The starting design is a nanobody modelled against the bacterial ribosomal silencing factor RsfS.

Target sequence: MDSRQATFAAANAAEAKKSLSTVVLDVRQVTLIADYFVIAGGDSTNQVRAIVDSVDEALSKLGYRQRSIEGKADGRWVLLDYGDIIVHVLHEKERNFYKLEQFWNNGLIVPKVEWERSE

Starting nanobody: EVQLVESGGGLVQPGRSLTLSCAASGFTISNNAMGWYRQAPGKQRELVAAIGGNSTNYADSVKGRFTISRDNAKNSIYLQMNSLRPEDTALYYCAALNMSSPTVYWGQGTQVTVSS

Backbone model:
């Protein structure tokens, strides 16, 4: 499973837990940190944690292991690092304040129609 | 330890230009996201301009007037502010995001005041 298809699985896993405004960014041409970023949001810390668990379960089934997970206990900004894929799950308050996806050009956004198909 | 030090703020007349600088230490900016936020009196802090890798983005209110840039050799970012307006008056903060950590590092802010 290449990183693009695994990224799509992560995005769909977030959507399965009713993520607010899931965004996939293809950053292969603009940074060395990762191939893809996924940015998802929840309206409560419990929903954030549920999204995190759903994403991790989906990626684990595809053979991706967490390199690190940070912020899960607080449930306000959780970062899951899988190497080529970095997933950010934020409470809506933090999502609206930081606007992480706006640090990247809109042209890097993978349109939802390309990834929303479930596998 | 990460430190961000802004400079270049001041009092200027409408229509003039100003350049803000942000020098980073303890953090390499070349592979990470950096941005400028501003906070006007009585308002929430808002993102003004951002640079992630070689990608740049701007708030609609400043697009075409402000330019963010990066100098990797000096580990610094800049904000060139042209055609300044009174509504640009704010405390401007440099911010650094390490996309492998769920934290944002902030500078102390530099005041820009645009008035005649």
């Amino acid at each position: 499973m290449d990183s693009r298809q695994a990224t799509f699985a992560a995005a769909n896993a977030a959507e399965a837990k009713k993520s607010l405004s899931t965004v996939v960014l293809d950053v292969r041409q603009v940074t060395l940190i990762a191939d893809y970023f996924v940015i998802a949001g929840g309206d409560s810390t419990n929903q954030v944690r549920a999204i995190v668990d759903s994403v991790d379960e989906a990626l684990s089934k595809l053979g991706y292991r967490q390199r690190s997970i940070e912020g899960k206990a607080d449930g306000r900004w959780v970062l899951l690092d899988y190497g080529d894929i970095i997933v950010h799950v934020l409470h809506e308050k933090e999502r609206n304040f930081y606007k992480l996806e706006q640090f990247w050009n809109n042209g890097l956004i993978v349109p939802k129609v390309e990834w929303e198909r479930s596998e | 330890e990460v430190q961000l030090v802004e400079s270049g703020g001041g009092l200027v007349q409408p229509g003039r230009s100003l350049t803000l600088s942000c020098a980073a230490s303890g953090f390499t900016i070349s592979n990470n996201a950096m941005g400028w936020y501003r906070q006007a009196p009585g308002k929430q802090r808002e993102l003004v301009a951002a640079i992630g890798g070689n990608s740049t983005n701007y708030a609609d209110s400043v697009k075409g007037r402000f330019t963010i840039s990066r100098d990797n050799a000096k580990n610094s970012i800049y904000l060139q502010m042209n055609s300044l307006r009174p509504e640009d008056t704010a405390l401007y903060y440099c911010a650094a995001l390490n996309m492998s950590s769920p934290t944002v590092y902030w500078g102390q802010g530099t005041q820009v005041t645009v008035s005649s």

All structures here are computer models, and all effects on binding are predicted from them rather than measured. Numbering runs sequentially along each chain, not by an antibody scheme.

The nanobody gathers Ala33, Tyr37, Leu47, Ala50 and Leu97 around Phe103, on a target helix. Its CDR3 loop lies against target Phe37, Glu70, Trp77 and Leu79, while CDR1 and CDR2 reach the target loop carrying Val30 and Thr31. Each mutant is made from and compared with the reference, the best design so far.

Q: What does Met99Ile in CDR3 do?

A: Predicted binding is essentially unchanged, and the reference keeps methionine. Met99 rests against target Phe37, His88 and Trp104, whereas the shorter, branched isoleucine meets target Ile33. New contacts elsewhere, including binder Leu97 with target Trp77, may offset the loss.

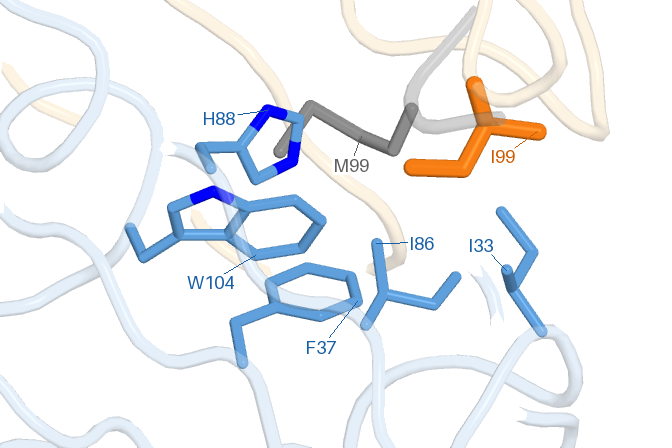
Met99Ile, with the old side chain in gray, the new in orange, and target Ile33, Phe37, His88 and Trp104 in blue. Only one of the repeated predictions is pictured each time, with dashes for its possible hydrogen bonds; the discussion ignores those that don't recur across predictions.

Q: How does Val104Tyr, later in CDR3, fare?

A: It ranks far worse and is dropped. Tyrosine keeps valine's contacts with target Trp77 and Tyr98 and adds Phe103, but binder Met99 loses target His88. The large ring may crowd an aromatic patch that valine already fits.

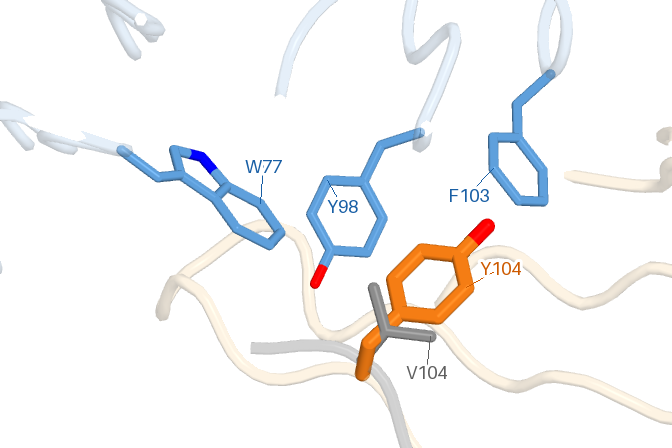
Val104Tyr with target Trp77, Tyr98 and Phe103.

Q: What follows from Asn54Leu in CDR2?

A: The mutation is predicted to be harmless, but is not carried forward. Both residues lie against target Val30, and the mutant adds a backbone hydrogen bond to it. Neither that bond nor the greasier side chain brings an evident advantage.

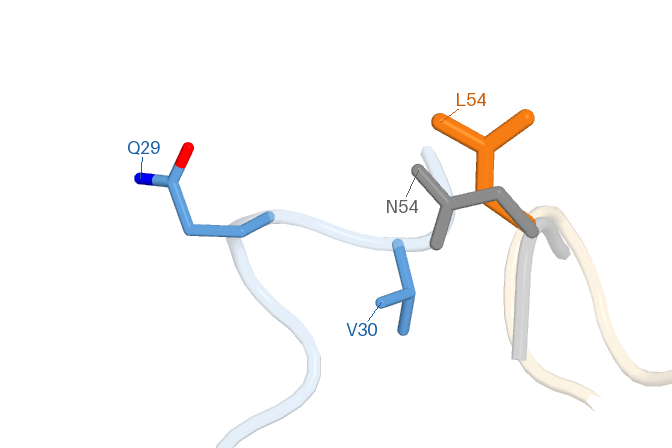
Asn54Leu beside target Gln29 and Val30.

Q: What about Asn54Met together with Ser101Lys in CDR3?

A: This mutant ranks about the same, so the reference stands. Methionine gives up the contact with target Val30. Lysine, like the serine before it, only grazes target Glu70, Trp77 and Leu79, forming no steady salt bridge.

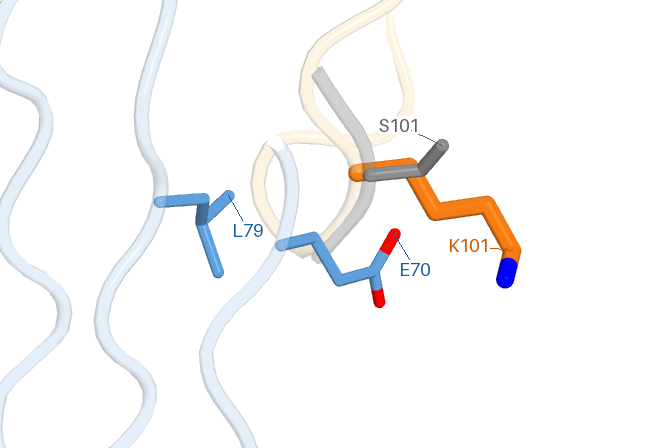
Ser101Lys near target Glu70 and Leu79.

Q: What happens with Ser100Arg and Ser101Arg in CDR3?

A: The modelled interface improves, and both mutations enter the reference. The serines hardly reach the target. Arg100 forms a salt bridge with target Asp81, hydrogen bonds to the backbones of Ile33 and Gly83, and leans on Ile86, while Arg101 pairs with target Glu70. Long, positive side chains appear to suit these acidic strand residues, even with target Arg67 close to Arg100, though this mutant cannot divide the credit.

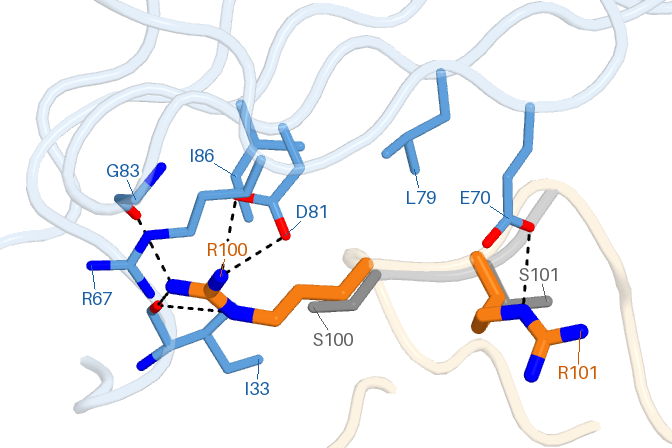
Ser100Arg and Ser101Arg with target Ile33, Arg67, Glu70, Asp81, Gly83 and Ile86.

Q: How does the design respond to the neighbouring pair Pro102Glu and Thr103Asn?

A: Predicted binding is greatly reduced, and neither is kept. Pro102 sits against target Glu70, Trp77 and Leu79. Glutamate gains a backbone hydrogen bond to Glu70, but loses Leu79 and brings two negative charges together. Binder residue 103 only brushes target Trp77 either way, so repulsion and the loss of proline's rigidity are plausible causes.

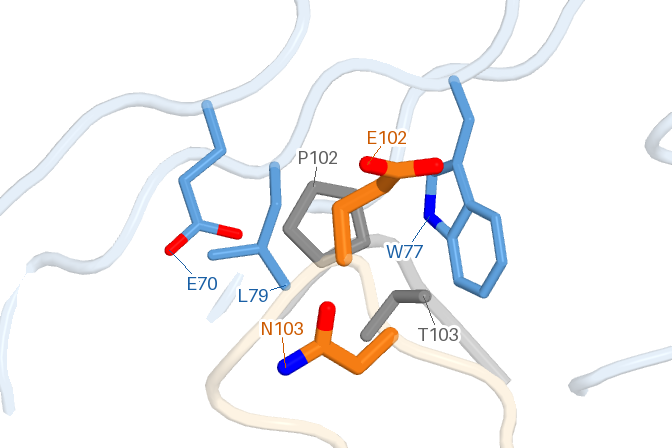
Pro102Glu and Thr103Asn with target Glu70, Trp77 and Leu79.

Q: What is the effect of Ala50Leu in CDR2?

A: The mutant ranks worse, so alanine stays. Leucine keeps alanine's contact with target Phe103 and adds Gln102, but binder Tyr37 and Leu47 both lose Phe103, and Met99 loses target Trp104. The extra bulk seems to wedge the pocket open.

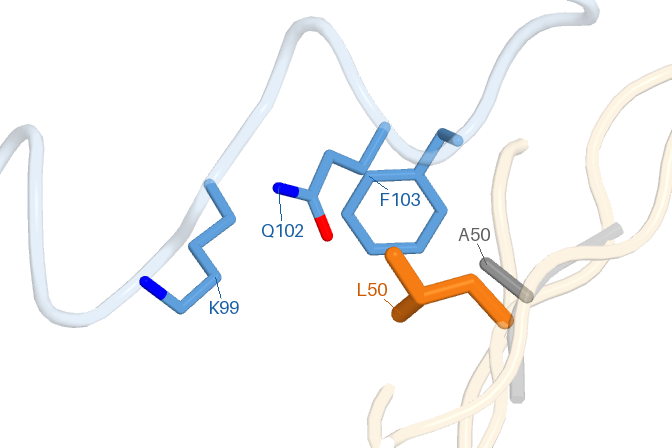
Ala50Leu with target Lys99, Gln102 and Phe103.

Q: Where do Leu97Pro and Arg101Lys, both in CDR3, leave the design?

A: Predicted binding is improved, and this mutant becomes the reference. Proline touches target Leu100 and Phe103 as leucine does, and lysine preserves the salt bridge with target Glu70. Elsewhere, binder Asn31 gains a backbone hydrogen bond to target Thr31, and Leu47 reaches target Lys99. The mutated residues' own contacts do not explain the gain; a subtly different loop shape might.

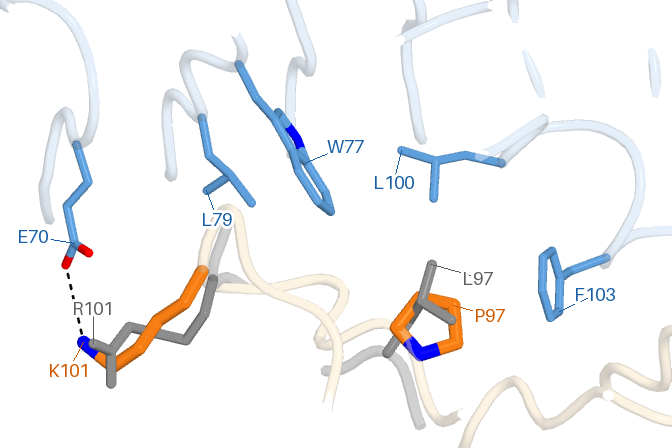
Leu97Pro and Arg101Lys with target Glu70, Leu100 and Phe103.

Q: What does Arg100Asn do in the same loop?

A: It is predicted to be harmful, and arginine is retained. The short, neutral asparagine loses the salt bridge with target Asp81 and the hydrogen bonds to Ile33 and Gly83. Binder Lys101 also parts from target Glu70, suggesting that Arg100 helps hold its neighbour in place.

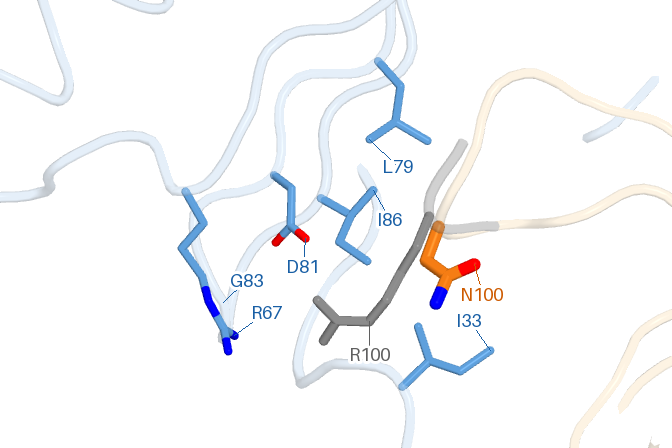
Arg100Asn with target Ile33, Asp81, Gly83 and Ile86.

Q: How does Ala33Gly in CDR1 compare?

A: It ranks better and joins the reference. Alanine presses on target Phe103 and Trp104, which glycine scarcely meets. However, binder Asn31 gains a hydrogen bond to the backbone of target Leu32, and Leu47 picks up target Gln102. Removing the methyl group may let CDR1 settle more favorably, outweighing lost CDR3 contacts with target His88 and Gly83.

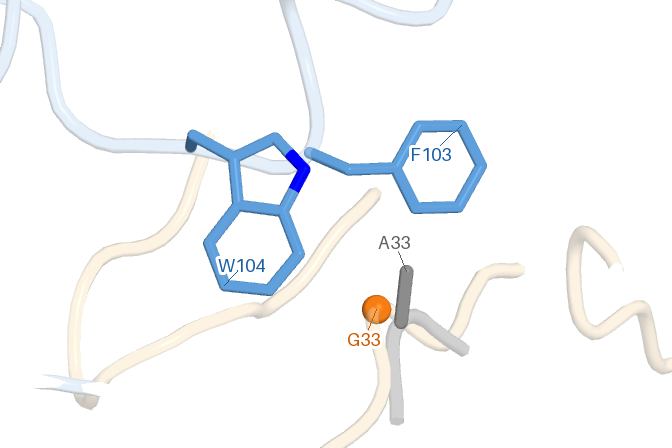
Ala33Gly beside target Phe103 and Trp104.

Q: What comes of combining Asn32Ile in CDR1 with Gly52Tyr in CDR2?

A: The modelled interface deteriorates sharply, and the pair is dropped. Tyrosine lies against target Thr31 and Trp104, but glycine's backbone hydrogen bond with target Phe103 is gone, as is binder Asn31's hold on target Thr31 and Leu32. Binder residue 32 has little contact before or after, so crowding by tyrosine is the likelier cause, although it is not tested alone.

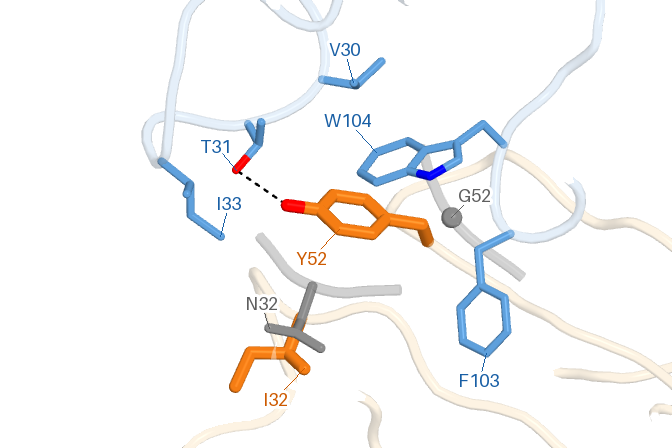
Asn32Ile and Gly52Tyr with target Thr31, Phe103 and Trp104.

Q: And Gly33Gln with Gly53Ile, in the same two loops?

A: Predicted binding is reduced, so both glycines remain. Glutamine makes fuller contact with target Phe103 and Trp104, while residue 53 stays at the fringe near target Val30. Binder Asn31 again loses target Thr31 and Leu32, as though added bulk pushes CDR1 away.

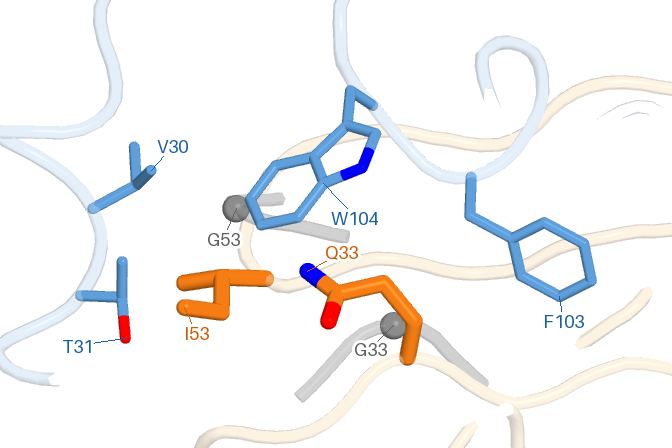
Gly33Gln and Gly53Ile with target Val30, Thr31, Phe103 and Trp104.

Q: How do Met34Trp in CDR1 and Thr103Phe in CDR3 fare together?

A: They rank far worse and are not kept. Old and new residues alike only skim the target, position 34 at target Phe103 and position 103 at target Trp77. Binder Met99 and Arg100 even gain contacts, so the interface offers no explanation. Residue 34 usually points into the nanobody core, where tryptophan might fit poorly.

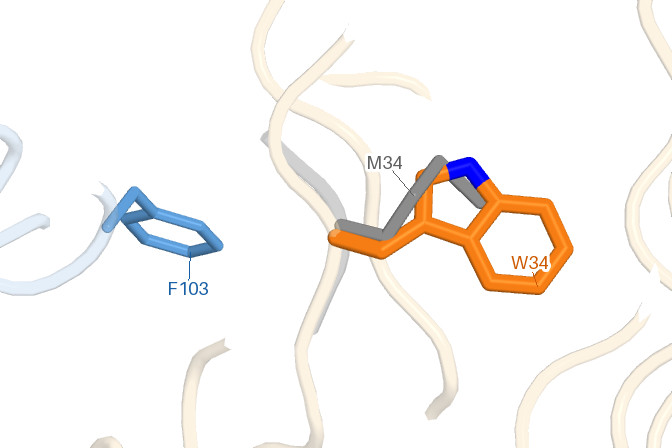
Met34Trp with target Phe103.

Q: What does Thr103Ser do on its own?

A: Predicted binding is about unchanged, and the reference keeps threonine. Either side chain makes only glancing contact with target Trp77, so threonine's methyl group appears to matter little.

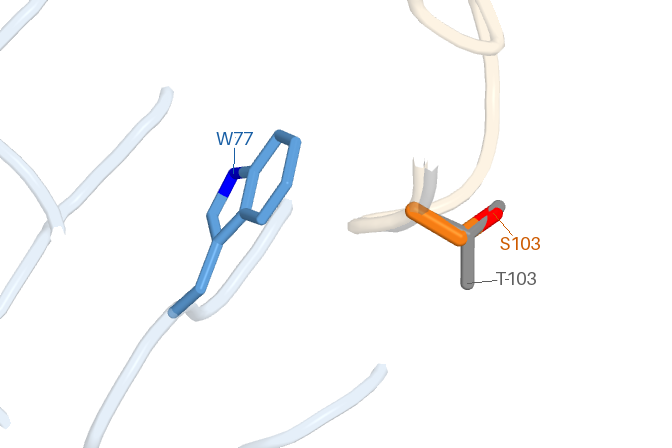
Thr103Ser near target Trp77.

Q: What is the result of Gly33Tyr in CDR1?

A: It is predicted to be very harmful, and glycine stays. Unlike glycine, tyrosine rests on target Phe103 and Trp104, and it hydrogen bonds to the latter. Yet binder Asn31 loses its links to target Thr31 and Leu32. Together with the alanine and glutamine variants, this suggests that space at position 33 is worth more than direct contact.

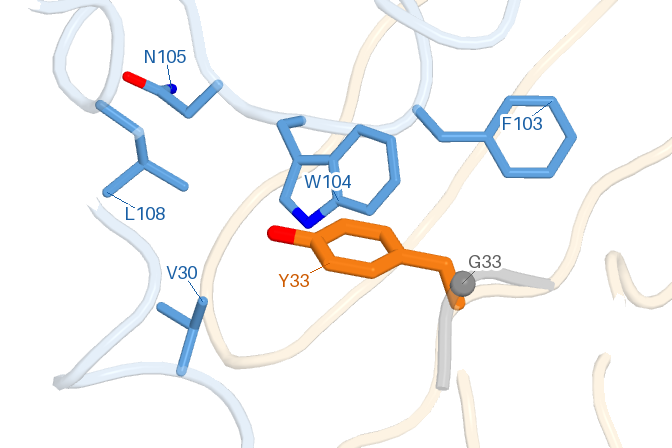
Gly33Tyr with target Val30, Phe103, Trp104 and Asn105.

Q: What happens when Asn31Thr in CDR1 accompanies Ser55Asp in CDR2?

A: The modelled interface deteriorates, and neither is adopted. Threonine lacks asparagine's hydrogen bonds to target Thr31 and Leu32. Aspartate still touches target Asn105, but the hydrogen bond moves from that residue's backbone to that of Asn106. Binder Gly52 also loses its bond with target Phe103. Either mutation, or both, could be responsible.

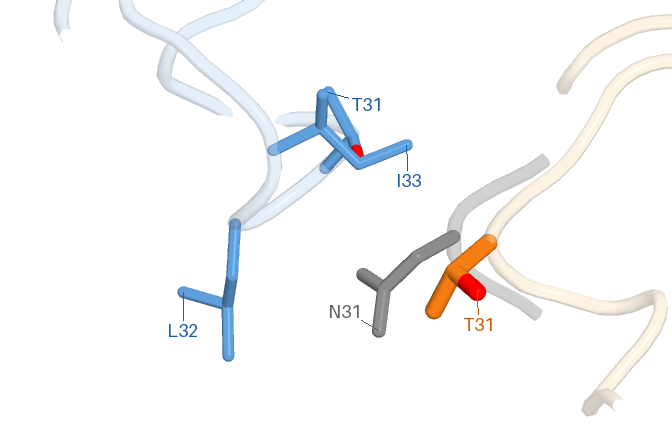
Asn31Thr with target Thr31, Leu32 and Ile33.

The best design of the series carries Ala33Gly, Leu97Pro, Ser100Arg and Ser101Lys. It ranks far better than the start, and its interface is predicted with confidence.

Final nanobody: EVQLVESGGGLVQPGRSLTLSCAASGFTISNNGMGWYRQAPGKQRELVAAIGGNSTNYADSVKGRFTISRDNAKNSIYLQMNSLRPEDTALYYCAAPNMRKPTVYWGQGTQVTVSS

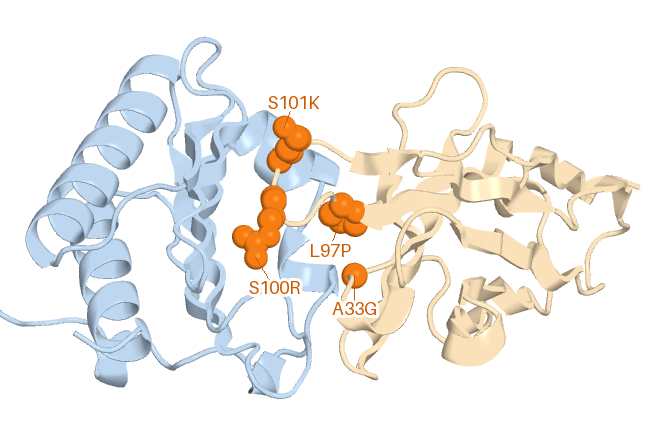
The whole final complex, with the target in pale blue, the binder in pale orange and side chains that differ from the start as orange spheres.

The predictions favor a binder that encloses target Phe103 without crowding it. Binder Tyr37, Leu47, a small Ala50 and Pro97 line this pocket, while Arg45 and Trp106 cover target Phe97. In CDR3, compact, nonpolar Pro102 and Val104 suit the surface around target Trp77, and position 99 accepts methionine or isoleucine. The acidic strand residues call for long, positive partners: arginine at binder position 100 for target Asp81 and, alongside it, lysine or arginine at 101 for target Glu70.

In CDR1 and CDR2, the models favor glycine at 33 and designs that preserve the hydrogen bonds of Asn31, Gly52 and Ser55. Binder position 54 tolerates change, and 103 takes serine as readily as threonine. The predictions argue against bulk at binder positions 33, 50 and 104. On the less certain evidence of paired mutations, they also disfavor a negative charge at 102, a large ring at 52, and aromatic residues at 34 and 103 together. On this target, a larger side chain that adds contacts often costs its neighbours theirs.